# A nanobody against Fusobacterium ferrous iron transport protein A

A phenylalanine on a short helix near the N terminus is the landmark of this site on ferrous iron transport protein A from Fusobacterium. The binder is a 121-residue nanobody, numbered sequentially rather than by an antibody scheme. Nothing here is measured; structures and binding effects alike are computational predictions.

Target: MVIPLAFAEENKILKIIEITDKCKNKKALLEKGFCSGKEIILKNSSCGNFIVDINGCQYILGFSYAKNILVE

Starting nanobody: QVQLQESGGGLVQAGGSLRLSCTYSGQVLRIEDGGWFRQAPGKERETVATILDVGGRIQYADAVKGRFTISRDNAKDTVYLEMNSLKPEDTAVYYCASLPRLRNGGWSLNWGQGTQVTVSS

Computed backbone of the complex, before any changes:
Amino acid sequence: MVIPLAFAEENKILKIIEITDKCKNKKALLEKGFCSGKEIILKNSSCGNFIVDINGCQYILGFSYAKNILVE
Amino acid sequence: QVQLQESGGGLVQAGGSLRLSCTYSGQVLRIEDGGWFRQAPGKERETVATILDVGGRIQYADAVKGRFTISRDNAKDTVYLEMNSLKPEDTAVYYCASLPRLRNGGWSLNWGQGTQVTVSS
């Protein structure tokens, strides 16, 4: 079942399935390694800030990114 | 400030039907993404159904396909889950989540408190 990262449970290993075409700056995410098949963990979400872990690196994503990164 | 109210749960016999509602109040322009999730005692939360803004992409868990229908009604700022042909294994606390578009141009993430659905055999 594919869901937006914004709906994901914290501290679960998820797989990126798709970054939608509505995602602004999609190219920048791809350059940072946010690509299909990659594992991602939602570490924390609070007040529109989504802290994620990819390959041991942490990033802070806003709603626009968290809505448009689809995971399972 | 955006608030979310879940309703529609309850006790029903197997084979019965329920409609869950997830209604938003506040500065909502429209609901873009929505989802229904459930958690039975002693089990992990699972995704039941999602409806996404891109052309109404709709997905269902295999266990509920053909029995459940997710929908949204932006005139009422509401996401629905219509549950038909209910089975005892559908017994769980059901949660809604959504990403409404706000009038100020942003989004908000809202989760319901959960509504109990109990299906007796």

That landmark, the target's Phe7, is ringed by the binder's Asp33, Phe37, Ala97, Leu99, Leu109 and Trp111. Around it, the target offers a largely nonpolar N terminus, the aromatic Phe50 and Phe63, and charges including Glu18, Lys22 and Lys67. Each mutant is built on the working design, the best so far, and compared with it.

## Around the target's Phe7 and Lys67

Once A97W and W107V are introduced, the predicted interaction weakens sharply. In CDR3, Ala97 lies against the target's Phe7, and Trp107 covers its Phe63, Ser64 and Lys67. The mutant has no reliable pose, so crowding at 97 and lost coverage at 107 are only guesses.

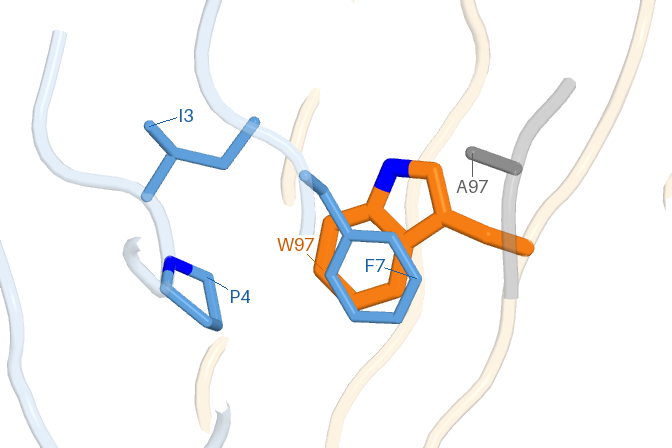
A97W near the target's Ile3, Pro4 and Phe7, with the old side chain gray, the new one orange and target residues blue. These views use one predicted model apiece and draw its polar contacts as dashes; the text counts only contacts that most of the models share.

The predicted outcome for D33Q is a gain. Asp33 in CDR1 touches the target's Phe7 and forms a salt bridge with Lys67; glutamine instead lies along that lysine and hydrogen-bonds to both its side chain and backbone. With the binder's Glu32 already pairing with Lys67, a longer, neutral partner may serve better than a second acid. D33Q enters the working design.

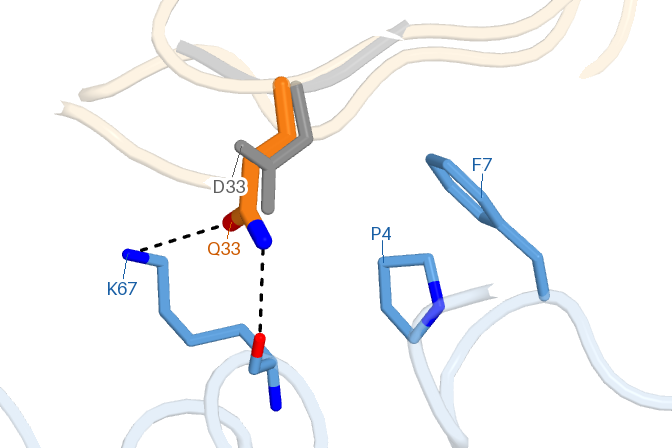
D33Q with the target's Pro4, Phe7 and Lys67.

L99F leaves the modelled hold on the target looser. The ring keeps this CDR3 leucine's contacts with the target's Phe7, Phe63 and Lys67 and adds Ala6, while the binder's Trp107 leaves Ser64. A rigid ring may fit this space less well.

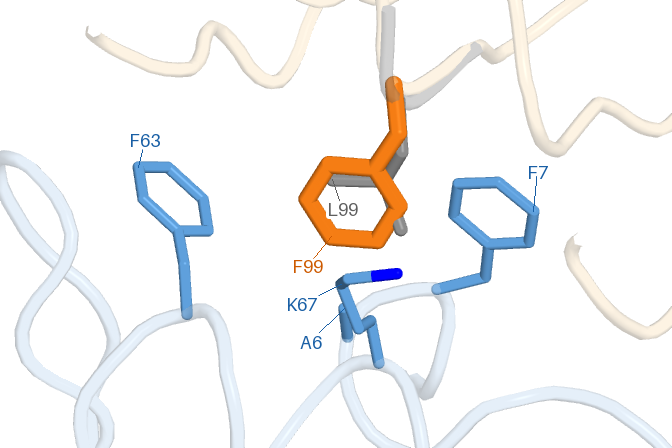
L99F among the target's Ala6, Phe7, Phe63 and Lys67.

The mutant combining G34N, R57K and L109I is predicted to be much looser. Beforehand, Gly34 grazes the target's Phe7, Arg57 pairs with Glu18, and Leu109 rests on Phe7 and Phe63. No dependable pose emerges, and the blame cannot be divided.

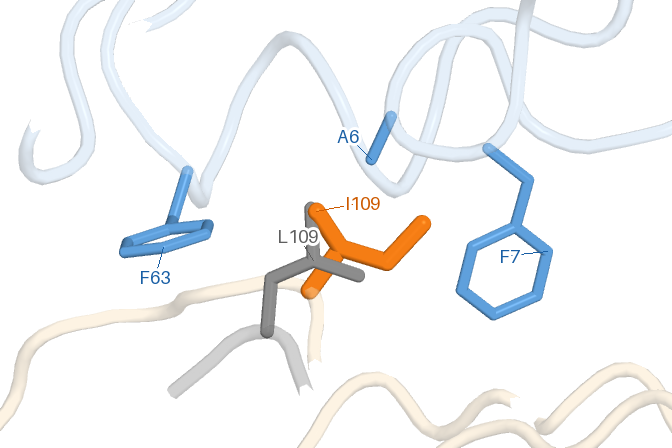
L109I, laid onto the earlier design's pose, with the target's Ala6, Phe7 and Phe63.

With L109I alone, the computed interaction weakens, though less severely. Isoleucine still meets both target phenylalanines and adds Ala6, while the binder's Trp107 loses Ser64. Branching nearer the backbone may suit this CDR3 position poorly.

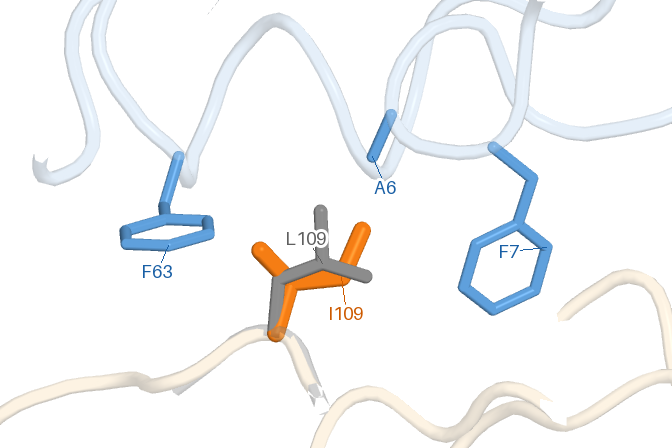
L109I against the target's Ala6, Phe7 and Phe63.

For A97S, the prediction is a loss. Serine touches the target's Phe7 just as alanine does, so the likely cost is a hydroxyl buried in nonpolar surroundings.

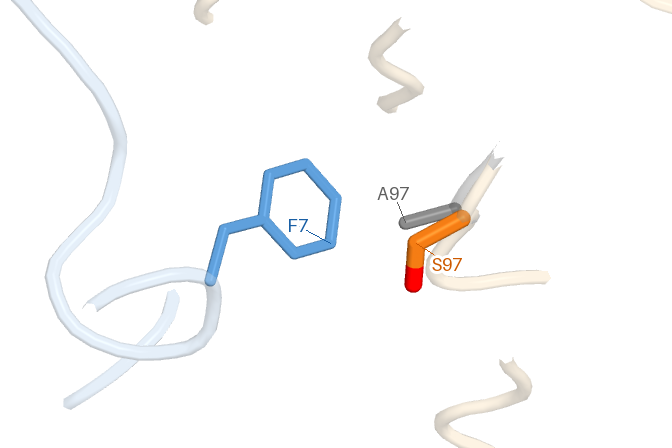
A97S beside the target's Phe7.

## The three CDR loops

E32D, G34I and L52Y together leave the predicted hold far looser. They shorten the acid paired with the target's Lys67, add bulk beside Phe7, and replace the CDR2 leucine resting on Val2. Without a trustworthy pose, the cause stays open.

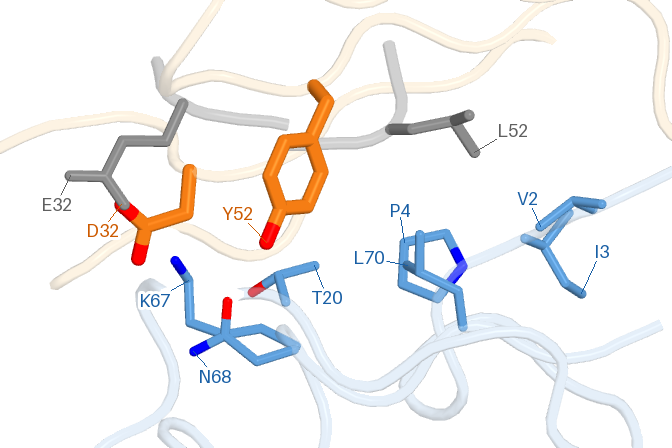
L52Y and E32D, laid onto the earlier design's pose, near the target's Val2, Pro4, Lys67 and Leu70.

The CDR3 mutant A97M, L99V and S108V also comes out much weaker in the model. It lengthens the side chain facing the target's Phe7, shortens the one spanning Phe7, Phe63 and Lys67, and alters a serine that skims Phe63. The packing may be upset, but no convincing pose is available to show it.

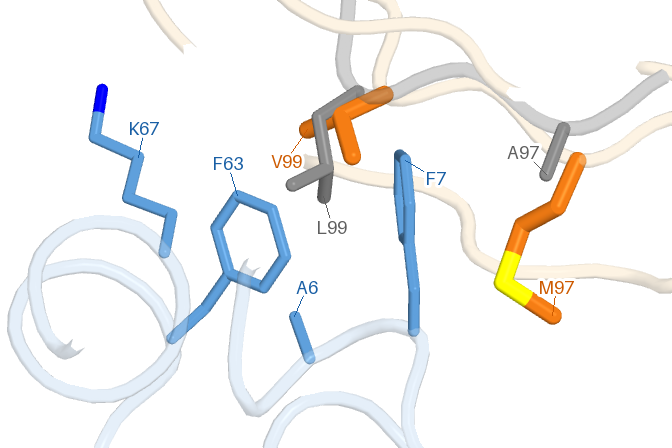
L99V and A97M with the target's Ala6, Phe7, Phe63 and Lys67.

Once T50V and L99M are introduced, the predicted interaction strengthens. In CDR2, valine gives up threonine's hydrogen bond to the target's Val2 backbone and only brushes Met1 through Pro4, while the binder's Leu52 gains Ile3. Met99 keeps leucine's partners and adds the target's Ala6, as Phe99 did. Its flexibility may make the difference, but neither substitution is tested alone. Both are kept.

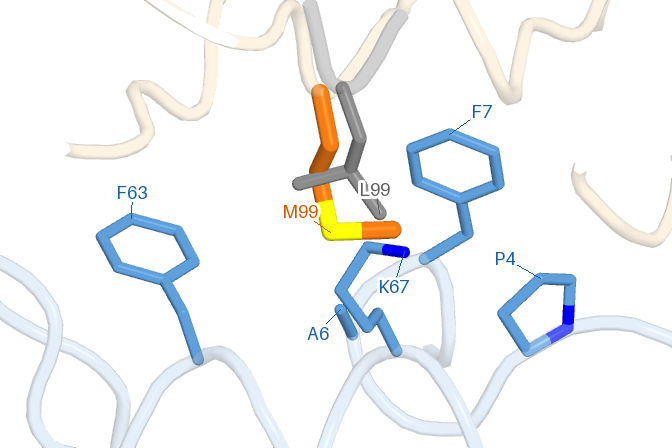
L99M with the target's Pro4, Ala6, Phe7, Phe63 and Lys67.

The computed outcome for V28I is a gain, and it joins the working design. Neither side chain at this CDR1 position touches the target consistently, and the binder's Val54 loses its contact with Lys22. The contacts do not explain the improvement.

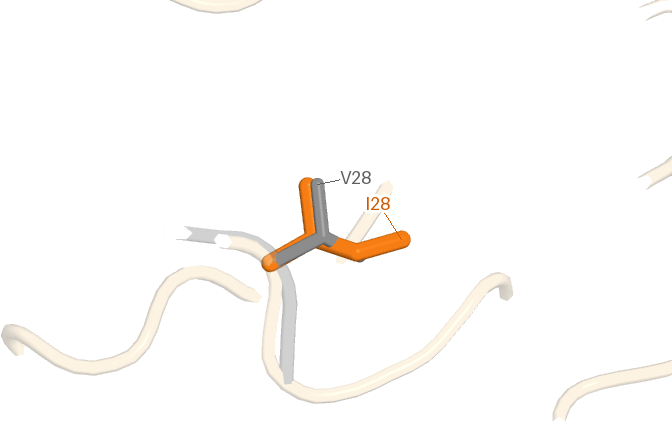
V28I, with no target residue close enough to be drawn.

V54E leaves the predicted hold about as it was. Valine in CDR2 grazes the target's Lys67, and glutamate grazes Lys22 without forming a salt bridge. The working design keeps valine.

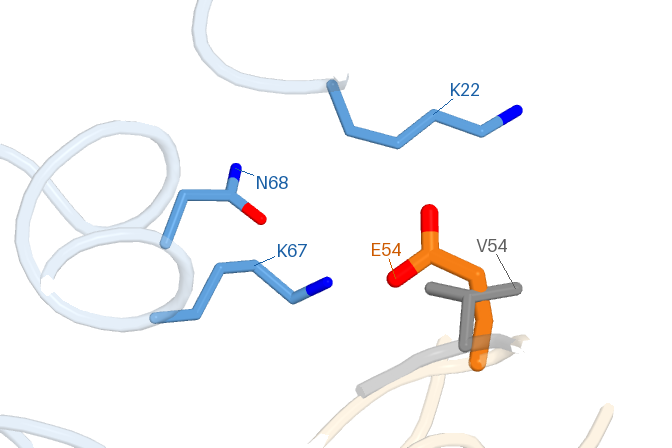
V54E near the target's Lys22, Lys67 and Asn68.

## The aromatic patch and its flanks

The mutant with A97V, W107D and L109W is predicted to be far looser. Val97 still meets the target's Phe7, and Asp107 stays on Phe63 while forming a salt bridge with Lys67. However, Trp109 touches Phe50 and Phe63 without reaching Phe7, and the binder's Gln33 loses the Lys67 side chain. The new charge pair apparently cannot make up for the altered packing.

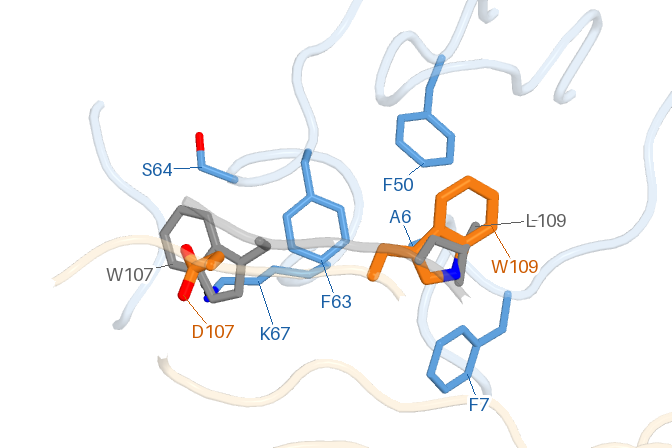
L109W and W107D with the target's Phe7, Phe50, Phe63 and Lys67.

With G35L, the modelled interaction weakens greatly. Where the CDR1 glycine hardly reaches the target's Phe7, leucine presses on both Phe7 and Ile3. Meanwhile the binder's Phe37 loses Phe7 and Gln33 loses the Lys67 side chain, suggesting that the added bulk shifts the fit in this design.

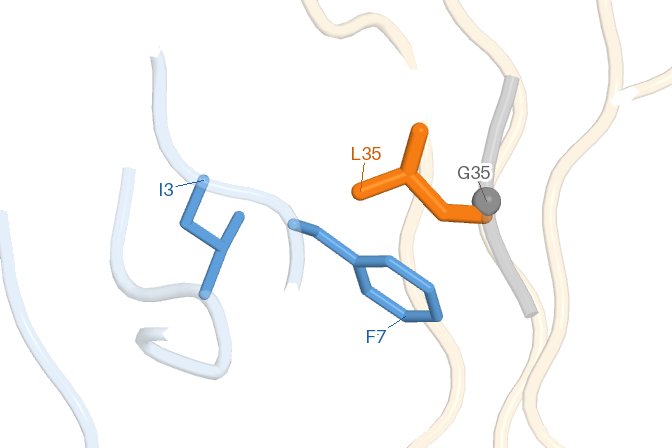
G35L against the target's Ile3 and Phe7.

For E32F, S108G and L109F, the prediction is a large loss. Phe32 lies against the target's Lys67 but cannot keep the salt bridge, Gly108 remains marginal at Phe63, and Phe109 trades Phe50 for Ala6. The binder's Gln33 and Gln59 also lose hydrogen bonds, to Lys67 and Val2 respectively, so lost polar pairing may contribute.

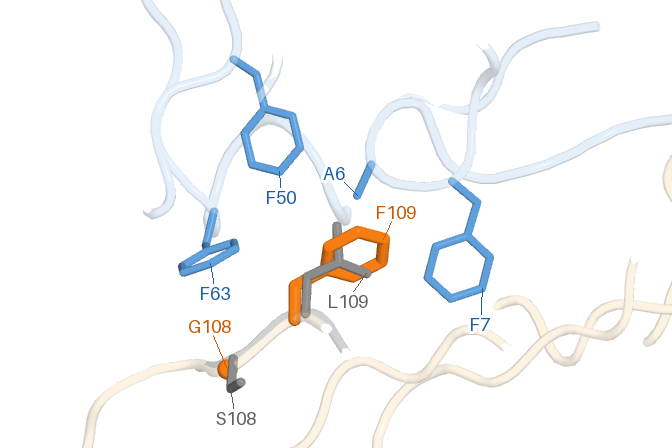
L109F and S108G with the target's Ala6, Phe7, Phe50 and Phe63.

L52F, S98N and L109R leave the computed hold much looser. Phe52 extends leucine's contacts to the target's Pro4 and Leu70, while position 98 still only skims Phe7. Arg109 keeps all three target phenylalanines and hydrogen-bonds to Ser45 and the Ala6 backbone. Burying its charge may cost more than those bonds return, though it is not tested alone.

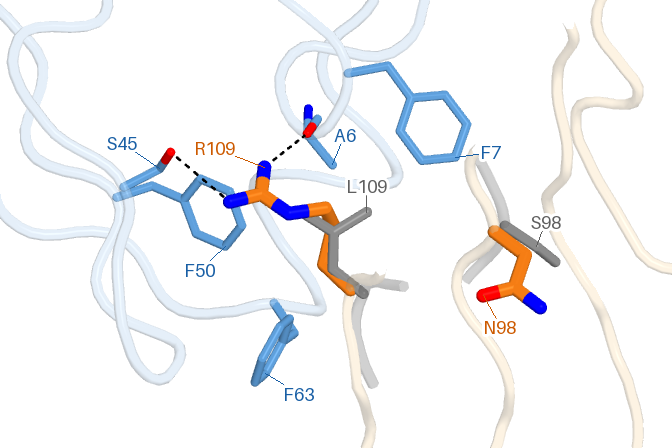
L109R and S98N with the target's Ala6, Phe7, Ser45, Phe50 and Phe63.

## CDR2 and the neighboring loops

The mutant combining G35L, V54E and P100L is predicted to be tighter, and all three are carried forward. Leu35 again meets the target's Ile3 and Phe7, and the binder again loses the Phe37 contact and Gln33's bond to the Lys67 side chain. This time, though, Glu54 forms a salt bridge with the target's Lys22. Position 100 makes no lasting contact, but removing proline may let CDR3 accommodate Leu35. Since G35L alone is strongly unfavorable and V54E alone neutral, the gain seems to need either P100L or the combination.

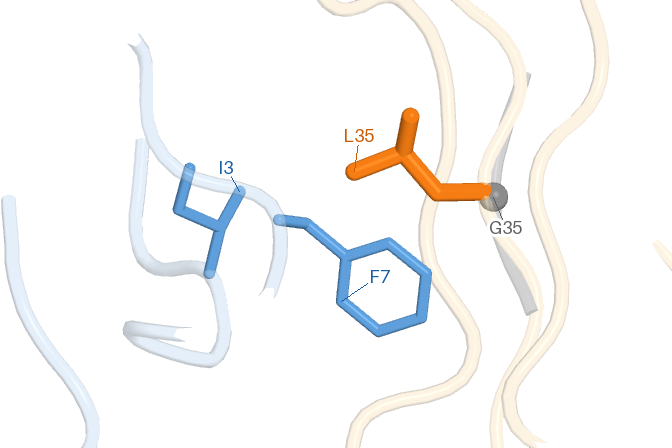
G35L with the target's Ile3 and Phe7.

Once R57H is introduced, the predicted interaction weakens. Arginine in CDR2 forms a salt bridge with the target's Glu18, whereas histidine, shorter and mostly neutral, finds no steady partner. That probably explains the loss, although the binder's Leu52 also slides from Val2 and Ile3 to Pro4.

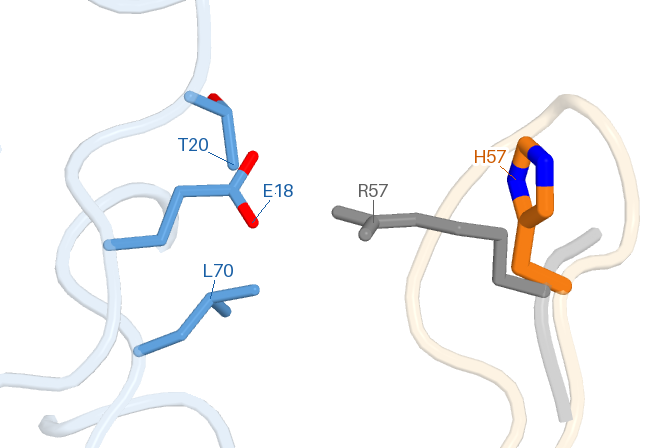
R57H near the target's Glu18, Thr20 and Leu70.

The modelled outcome for L52F, Q59E and L109N is a large loss. Phe52 leaves the target's Val2 and Ile3 for Pro4 and Leu70, and Glu59 loses glutamine's hydrogen bond to the Val2 backbone. Asn109 bonds to the target's Ala6 backbone but gives up Phe7 and Phe50. The N-terminal grip and the aromatic packing both thin out, and either could be responsible.

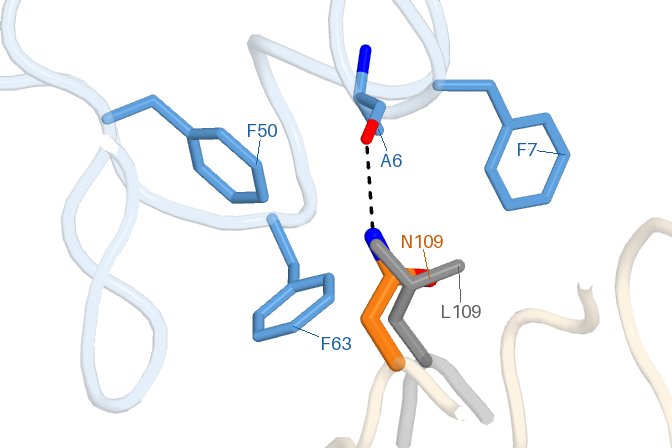
L109N with the target's Ala6, Phe7, Phe50 and Phe63.

## What the target wants

The best design carries V28I, D33Q, L35 in place of Gly35 (G35L), T50V, V54E, L99M and P100L. It is predicted to bind far better than the start, with a confidently modelled interface.

Final nanobody: QVQLQESGGGLVQAGGSLRLSCTYSGQILRIEQGLWFRQAPGKERETVAVILDEGGRIQYADAVKGRFTISRDNAKDTVYLEMNSLKPEDTAVYYCASMLRLRNGGWSLNWGQGTQVTVSS

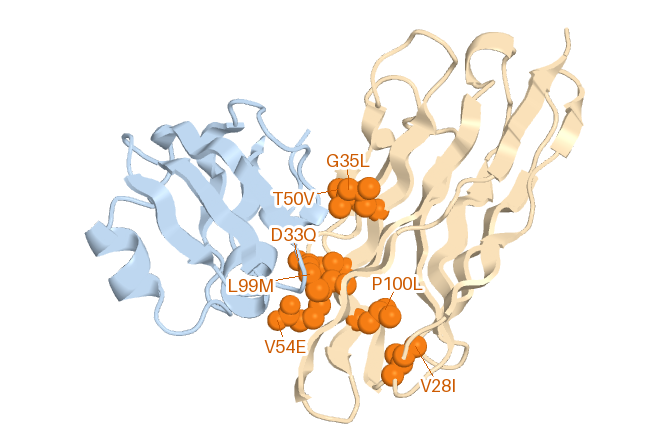
The final complex, with the target pale blue, the binder pale orange and side chains that differ from the start as orange spheres.

The predictions favor a closely fitted nonpolar shell around the target's Phe7 and Phe63: a small alanine at binder position 97, leucine at 109, and methionine at 99 (tested only with Val50), supported by Trp107 and Trp111. Leu35 is favored only alongside Glu54 and Leu100.

At the rim, they favor Glu32 and a neutral Gln33 facing the target's Lys67, Arg57 reaching Glu18, and, in the final combination, Glu54 reaching Lys22. The binder's Leu52 covers the target's Val2 and Ile3, while Gln59 and Arg45 hydrogen-bond to the backbone at Val2 and Phe7.

They disfavor serine at binder position 97, phenylalanine at 99, isoleucine at 109 and histidine at 57. Aromatic or polar residues at 109, and larger ones at 34, 52 or 97, also look risky, though they appear only in combined mutants. Extra contacts alone are a poor guide here, because their predicted value depends on how the neighboring side chains fit.